A binder for this site on the DUF3386 domain-containing protein faces a mixed chemical problem. The strands and loops there set greasy side chains beside charged ones and exposed backbone, and any polar group the binder covers must be compensated for the water it loses.

The target sequence is: MNTESLRLTLTLGGRFAGEQVWQTQPEKFGALGAGYQTRVQTDFGGVLPAVRKVQVSRYLADGTSLSYAESDGRNKPHFEVQFDAATALITLRQHQDEAAAPLLVAHYDPVSLVMALRGPAAPTELWRAALTGGAVHVQPLPEAEIAGLRARAFYLRPGGAYVASELEAPYRLLRLVQPTDFGPVDASLQPEARRKDGKEDGRSEKADKPRRRRA

The starting design, a helical minibinder of 93 residues, is: SSSEFISLLLRIAKEQLELLSEQFFKEDGDDATEEEEEEFLKFEDAYLEYIRKIAKASESDDPDDSKKKWKEYLKEFLRENGPTQRSLQRRFR

The two are predicted to dock like this:
């Protein structure tokens, strides 16, 4: 996977509730191999109070988390965790509290788990993943259709999150439903213009069904 | 708050041990000897005891004292249980 930037529109009950941006770049982690860093910036708004949340994940290609942090985008992260295989420790900080615990199994974080559900390596059966703050059950769902695209979909418990991505490369996130302090917020990938140079006058399209999908 | 942090530590410990236990005891075959099973159960108890000690240390009003205590307890845990931890990680990699 190359550098990627995805912009999603947030809604709550069908009403505009802000935007979310997923920025991913490849990264090498020395002896641990290749992976990624993903930064997720959520800007709640519209019918919700204007609040920013920033999540930064560093993870291996299979979604195994190496580190994860949450912040408000202005201040020092209020939550940080590192999963250090070399020392066999989880180091953890929440506000001013910190500790370490023995690391026994691979973990995911809220960002790397979503990324691990993209593409052909995603689970095909009910799966229990270790996640920061507790395990989650990942239930594969039947193939869905989202905005005319075939999608691979999952339901996550507890919390009731929904994750759907393209069935074909590049396997982009199409839709996320995530529980928040404001209730379940629906994030949908913003459309982009991907047409070849077709000349369009200011009038409506005349007969081509694929052209109804305007950006 | 310290109580939210302690709850988080307990959840992390519980979930890791549950996942390992499921893998260790799920099989119909004789993948583990009685000795290996006993060793795993002892490790489980030691891990939970370590977490309980950290939780108690976090109740202190002095964060520097709390930090000294959990570092001491971690060092002790690793000295006593490190070989078993590494063996389990290798087995369930």
């Amino acid at each position: 996977m190359n550098t990627e930037s995805l912009r999603l529109t947030l809604t709550l009950g069908g009403r505009f509730a802000g935007e979310q941006v997923w920025q991913t770049q490849p990264e090498k982690f020395g002896a641990l191999g290749a992976g990624y860093q993903t930064r997720v910036q959520t800007d709640f708004g519209g019918v919700l109070p204007a609040v920013r949340k920033v999540q930064v994940s560093r993870y291996l290609a299979d979604g195994t988390s190496l580190s994860y942090a949450e912040s408000d985008g202005r201040n020092k992260p209020h939550f940080e965790v590192q999963f250090d295989a070399a020392t066999a420790l989880i180091t953890l900080r929440q506000h001013q509290d910190e500790a370490a615990a023995p690391l026994l199994v691979a973990h995911y974080d809220p960002v790397s788990l979503v990324m691990a559900l993209r593409g052909p390596a995603a689970p095909t059966e009910l799966w229990r993943a270790a996640l920061t703050g507790g395990a989650v059950h990942v239930q594969p769902l039947p193939e869905a259709e989202i905005a005319g695209l075939r999608a691979r979909a999952f339901y996550l418990r507890p919390g009731g999150a929904y994750v759907a991505s393209e069935l074909e490369a590049p396997y982009r996130l199409l839709r996320l439903v995530q529980p928040t302090d404001f209730g379940p917020v629906d994030a949908s990938l913003q459309p982009e213009a991907r047409r070849k140079d077709g000349k369009e006058d200011g009038r409506s399209e005349k007969a081509d069904k694929p052209r109804r999908r305007r950006a | 708050s310290s109580s939210e942090f302690i709850s988080l530590l307990l959840r992390i410990a519980k979930e890791q041990l549950e996942l390992l236990s499921e893998q260790f005891f799920k099989e119909d075959g004789d993948d583990a000897t009685e000795e290996e099973e006993e060793e795993f159960l002892k490790f489980e108890d030691a891990y939970l005891e370590y977490i309980r000690k950290i939780a108690k240390a976090s109740e202190s009003d002095d964060p520097d004292d709390s930090k000294k205590k959990w570092k001491e307890y971690l060092k002790e845990f690793l000295r006593e249980n490190g070989p078993t931890q590494r063996s389990l990680q290798r087995r369930f990699r």

All structures and outcomes here are computational predictions, and none has been measured experimentally. Each round is compared with the working design, the best so far.

We begin by changing binder leucine 19 to isoleucine, on helix 1, where the leucine rests against target Arg128 and Ala130. The modelled interface is essentially unchanged, so the leucine stays. Isoleucine keeps those partners and adds Val105, suggesting that either branching pattern fits.

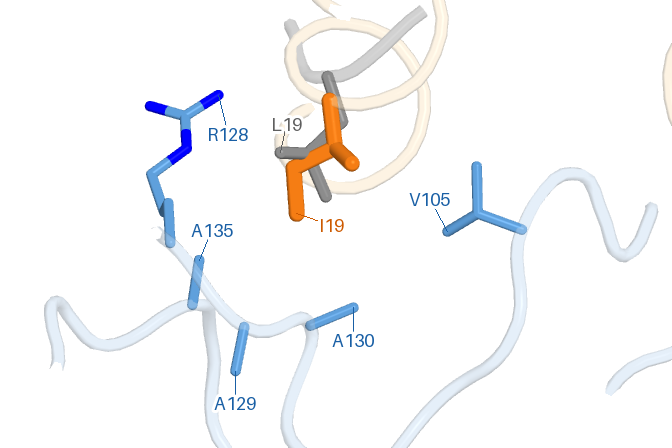
Leucine 19 (gray) to isoleucine (orange), with target Val105, Arg128 and Ala130 in blue. Each close-up shows one of several predicted models, with close polar atoms joined by dashes; the description keeps to bonds found in a majority of the models.

Round 2 changes glutamate 15 to serine. The glutamate forms a salt bridge with target Arg128 and lies against Gly134 and Ala135. Predicted binding holds level, and the replacement is dropped. Serine keeps the packing without the bridge, which may be dispensable because binder Glu18 and Glu22 also pair with Arg128.

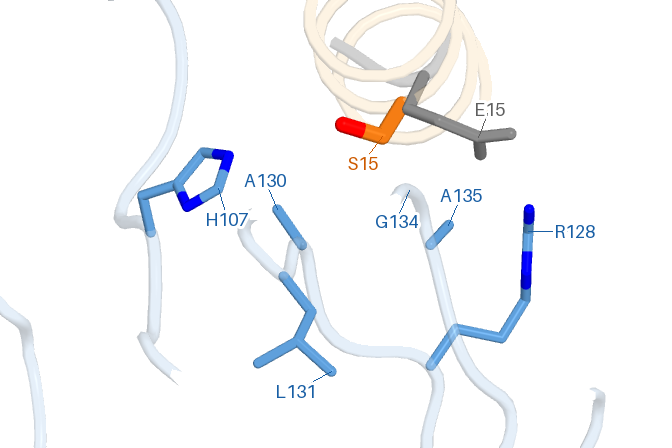
Glutamate 15 to serine, near target Arg128, Gly134 and Ala135.

Round 3 combines phenylalanine 5 to lysine with arginine 11 to serine, both on helix 1. The ring covers target Leu92, Gln94, Asp97, Glu98 and Ala99, while the arginine hydrogen-bonds to the Gly133 backbone. The modelled interaction gets weaker, and the pair is discarded. Serine preserves the hydrogen bond, but lysine reaches only Asp97 and Ala99. Lost ring packing is the likelier cause, though the replacements are not separated.

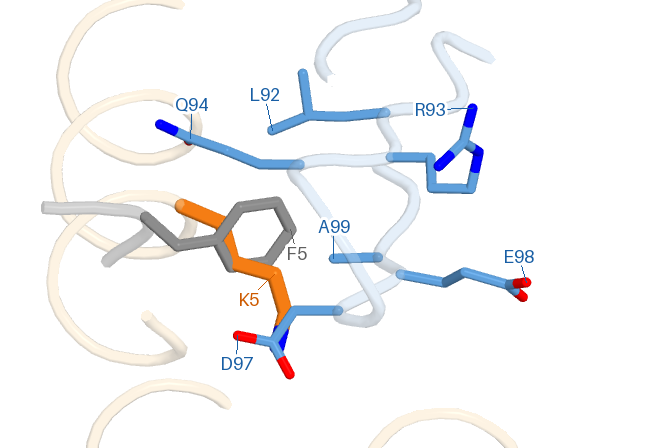
Phenylalanine 5 to lysine, with target Leu92, Gln94, Asp97, Glu98 and Ala99.

Next comes glutamate 4 to aspartate, at a helix 1 position that only grazes target Gln94. The modelled interface neither improves nor deteriorates, and Glu4 remains. Aspartate is just as peripheral, so the shorter chain probably has little to lose.

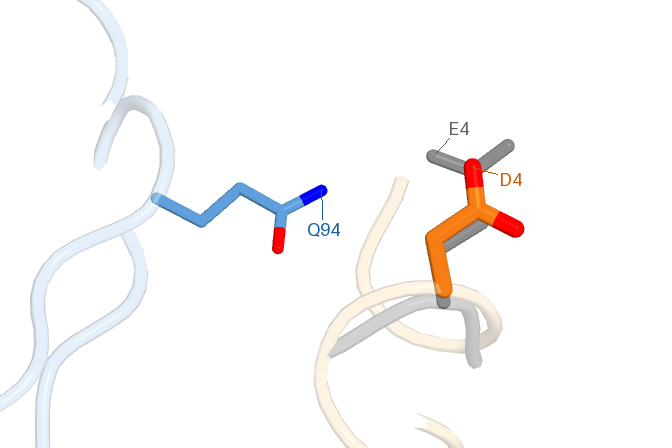
Glutamate 4 to aspartate, beside target Gln94.

On helix 2, round 5 changes tyrosine 50 to phenylalanine. The tyrosine leans on target Pro102 and hydrogen-bonds to the Ala100 backbone. Binding is predicted to stay about the same, so tyrosine is retained. Phenylalanine still meets the proline, and binder Trp70 now bonds to Ala100, so the hydroxyl appears expendable.

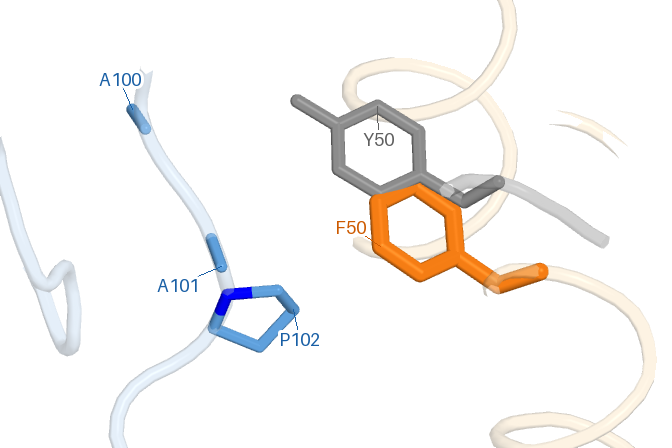
Tyrosine 50 to phenylalanine, with target Ala100, Ala101 and Pro102.

Round 6 pairs phenylalanine 5 to glutamate with glutamate 18 to aspartate. The ring lies over the target from Leu92 to Ala99, and Glu18 bridges to Arg128. Together the replacements are predicted to diminish binding, and neither is kept. Glu5 loses target Glu98 and Ala99 and brings a negative charge close to Asp97, while the shorter Asp18 hardly reaches Arg128. Repulsion, poorer packing and the broken bridge could each contribute.

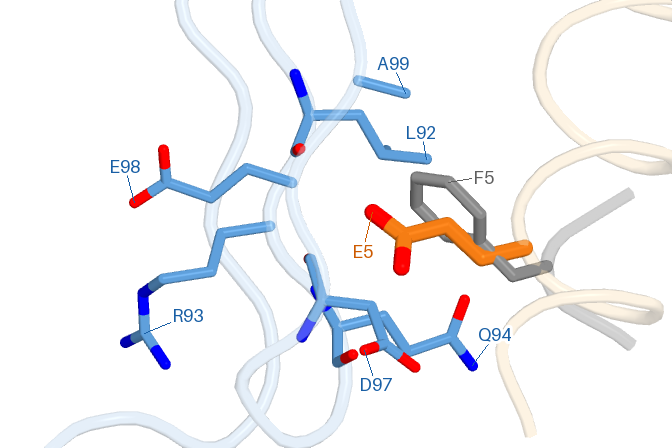
Phenylalanine 5 to glutamate, among target Leu92, Gln94, Asp97 and Ala99.

In round 7 we change glutamine 16 to serine, on helix 1. The glutamine hydrogen-bonds to the backbone of target Pro102, Leu104 and Val105, and contacts His107. The modelled interface improves, and Ser16 enters the working design. Serine gives up those backbone bonds, still touches Leu104 and hydrogen-bonds to His107. Binder Leu74 gains Ala100 and Ala101, while Tyr47 and Tyr50 lose their bonds to the target backbone. Perhaps the smaller residue lets the helices settle more comfortably; tallying hydrogen bonds would mislead here.

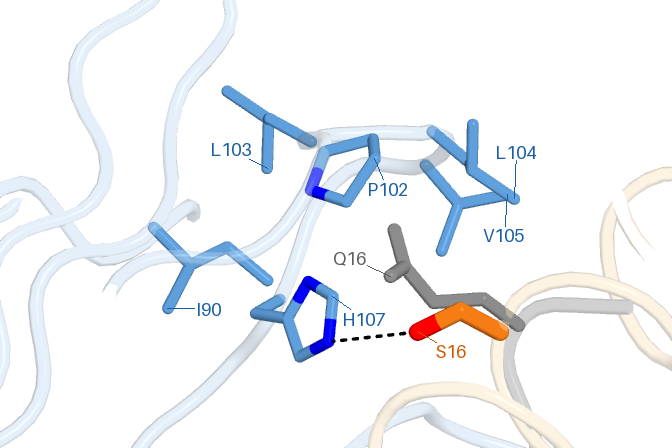
Glutamine 16 to serine, with target Pro102, Leu104, Val105 and His107.

Round 8 tries glutamate 15 to aspartate. In the current model, the glutamate sits against target Gly134 and Ala135 and bonds to the Ala135 backbone. The modelled interaction is about as strong as before, so glutamate stays. Aspartate makes the same contacts, although binder Arg11 loses its bond to Gly133. As with serine, length seems to matter little here.

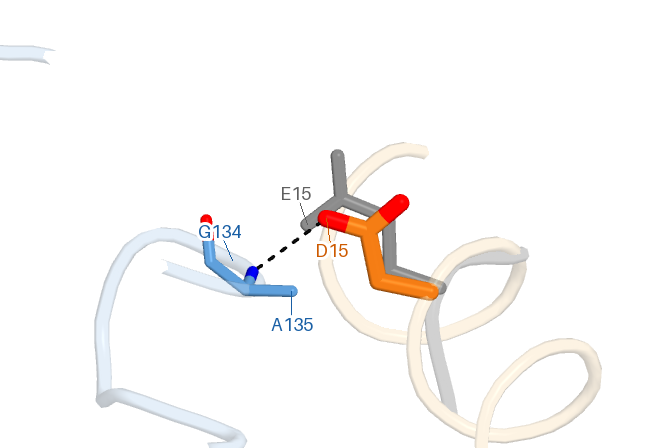
Glutamate 15 to aspartate, against target Gly134 and Ala135.

Round 9 changes alanine 13 to methionine on helix 1 and serine 66 to arginine on helix 3. Neither original residue has a steady contact with the target. The pair is predicted to boost binding, and both join the working design. Met13 reaches target Ala101, Arg66 brushes Asp97, and binder Lys67 forms a salt bridge with Glu98. Added nonpolar contact and positive charge near an acidic patch are both plausible explanations, and this round cannot distinguish them.

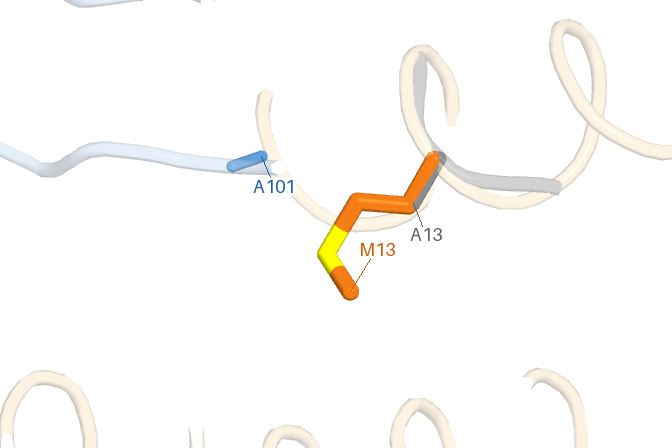
Alanine 13 to methionine, next to target Ala101.

Round 10 changes tyrosine 50 to leucine, where the ring now simply rests on target Pro102. No clear change in binding is predicted, and Tyr50 remains. Leucine also covers the proline, so nonpolar bulk seems sufficient without an aromatic ring.

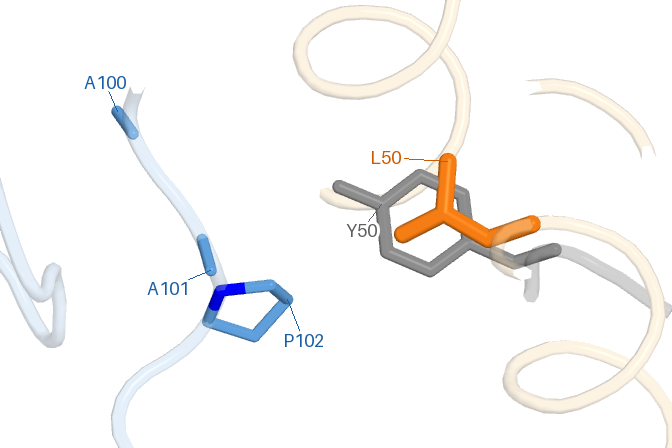
Tyrosine 50 to leucine, with target Ala100, Ala101 and Pro102.

Phenylalanine 5 to arginine follows, on its own. The ring now touches target Arg93 as well as Leu92, Gln94, Asp97, Glu98 and Ala99. The modelled interface deteriorates sharply, so Phe5 stays. Arginine forms a salt bridge with Asp97 but loses Arg93, Glu98 and Ala99. Binder Ser2 also lets go of Asp97, and Ile12 of Leu92. A complementary charge apparently cannot replace the ring's broad nonpolar face.

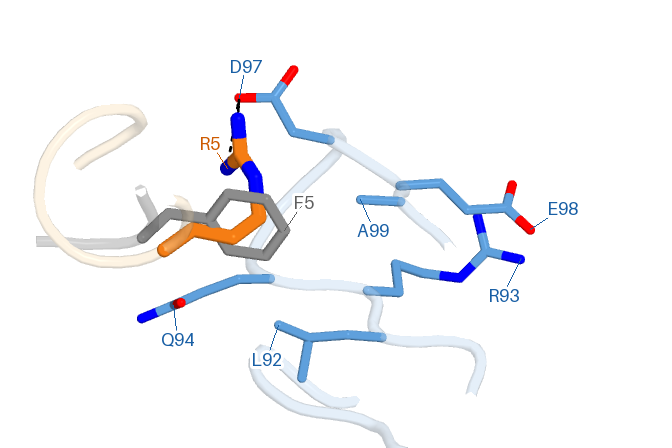
Arginine in place of phenylalanine 5, with target Leu92, Arg93, Asp97 and Ala99.

On helix 3, round 12 combines glutamine 85 to methionine with glutamine 89 to valine. Gln85 bonds to the backbone of target Ala88 and Leu103 and contacts Pro102 and Leu104; Gln89 only skims the surface nearby. Predicted binding is about even, and both glutamines stay. Methionine keeps the packing without the hydrogen bonds, and valine meets Leu104. Nonpolar contact may offset the lost polar bonds.

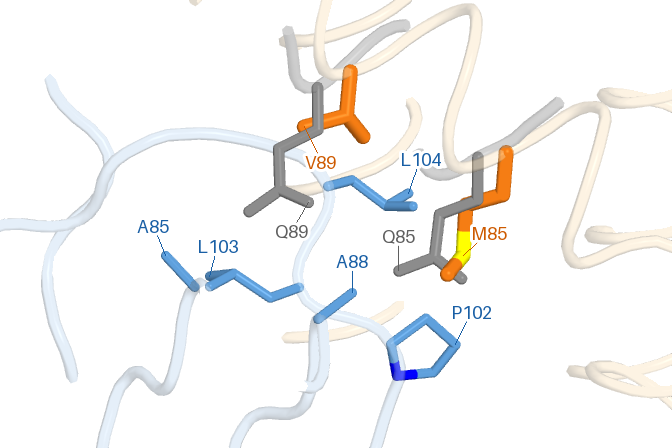
Glutamine 85 to methionine and glutamine 89 to valine, near target Ala88, Pro102, Leu103 and Leu104.

Round 13 changes tyrosine 50 to glycine, removing the side chain that covers target Pro102. The modelled interaction gets weaker, and tyrosine is kept. Glycine makes no lasting contact and may also destabilize the helix. Since phenylalanine and leucine are tolerated, the likely need is a sizeable nonpolar group.

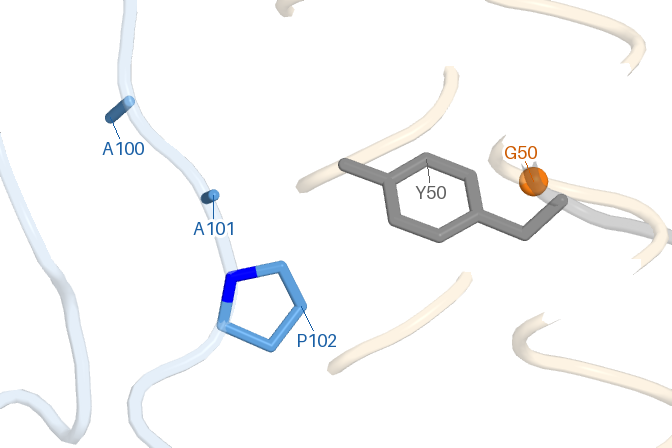
Tyrosine 50 to glycine, beside target Ala100, Ala101 and Pro102.

Round 14 tests phenylalanine 5 to asparagine, again where the ring spans target Leu92 to Ala99. This is predicted to diminish binding greatly and is not adopted. Asparagine touches Leu92 and Gln94 and bonds to the Asp97 backbone, but leaves Arg93, Glu98 and Ala99. It is uncharged, so lost coverage is the simplest explanation shared by all the replacements here.

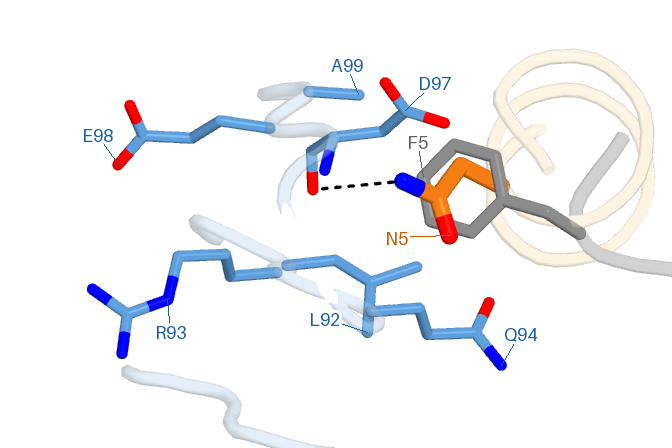
Phenylalanine 5 to asparagine, with target Leu92, Gln94, Asp97 and Ala99.

Round 15 revisits leucine 19 to isoleucine in the updated working design, where leucine still lies on target Arg128 and Ala130. The modelled interface again holds steady, and leucine remains. Isoleucine adds Val105 while binder Ile12 slips off Leu92, perhaps an even exchange.

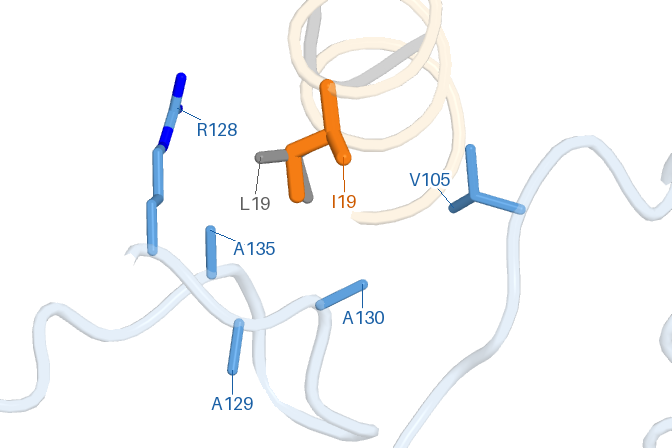
Isoleucine in place of leucine 19, with target Val105, Arg128 and Ala130.

The best design overall carries Met13, Ser16 and Arg66. Its modelled interface is confidently predicted and greatly improved over the start.

Its sequence is: SSSEFISLLLRIMKESLELLSEQFFKEDGDDATEEEEEEFLKFEDAYLEYIRKIAKASESDDPDDRKKKWKEYLKEFLRENGPTQRSLQRRFR

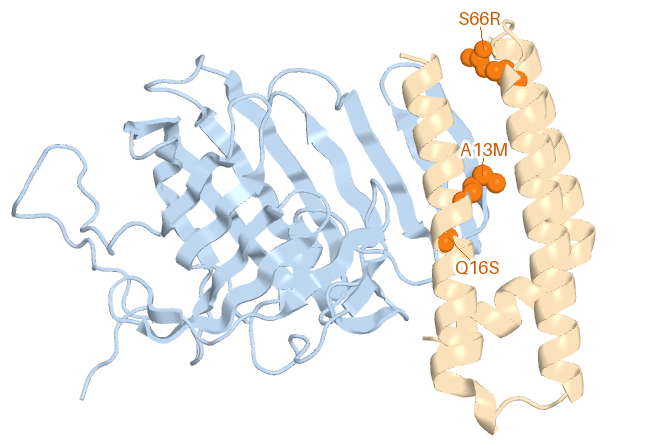
The final complex, with the target pale blue, the binder pale orange and the changed side chains as orange spheres.

The predictions favor a broad nonpolar side chain at binder position 5, with phenylalanine the best tried, over target Leu92 to Ala99. They favor nonpolar bulk at position 50 against Pro102, and small, polar serine at 16 beside His107. Methionine 13 near Ala101 and arginine 66 near Asp97 are favored as a pair. The model also surrounds target Leu104 with binder Leu17, Leu20, Phe43 and Tyr47, and pairs Arg128 with Glu18 and Glu22, although none of these is tested alone. Positions 4, 15, 19, 85 and 89 tolerate the alternatives tried. The predictions argue against glycine at 50 and against charged or small polar residues at 5, even when they offer a new salt bridge or hydrogen bond.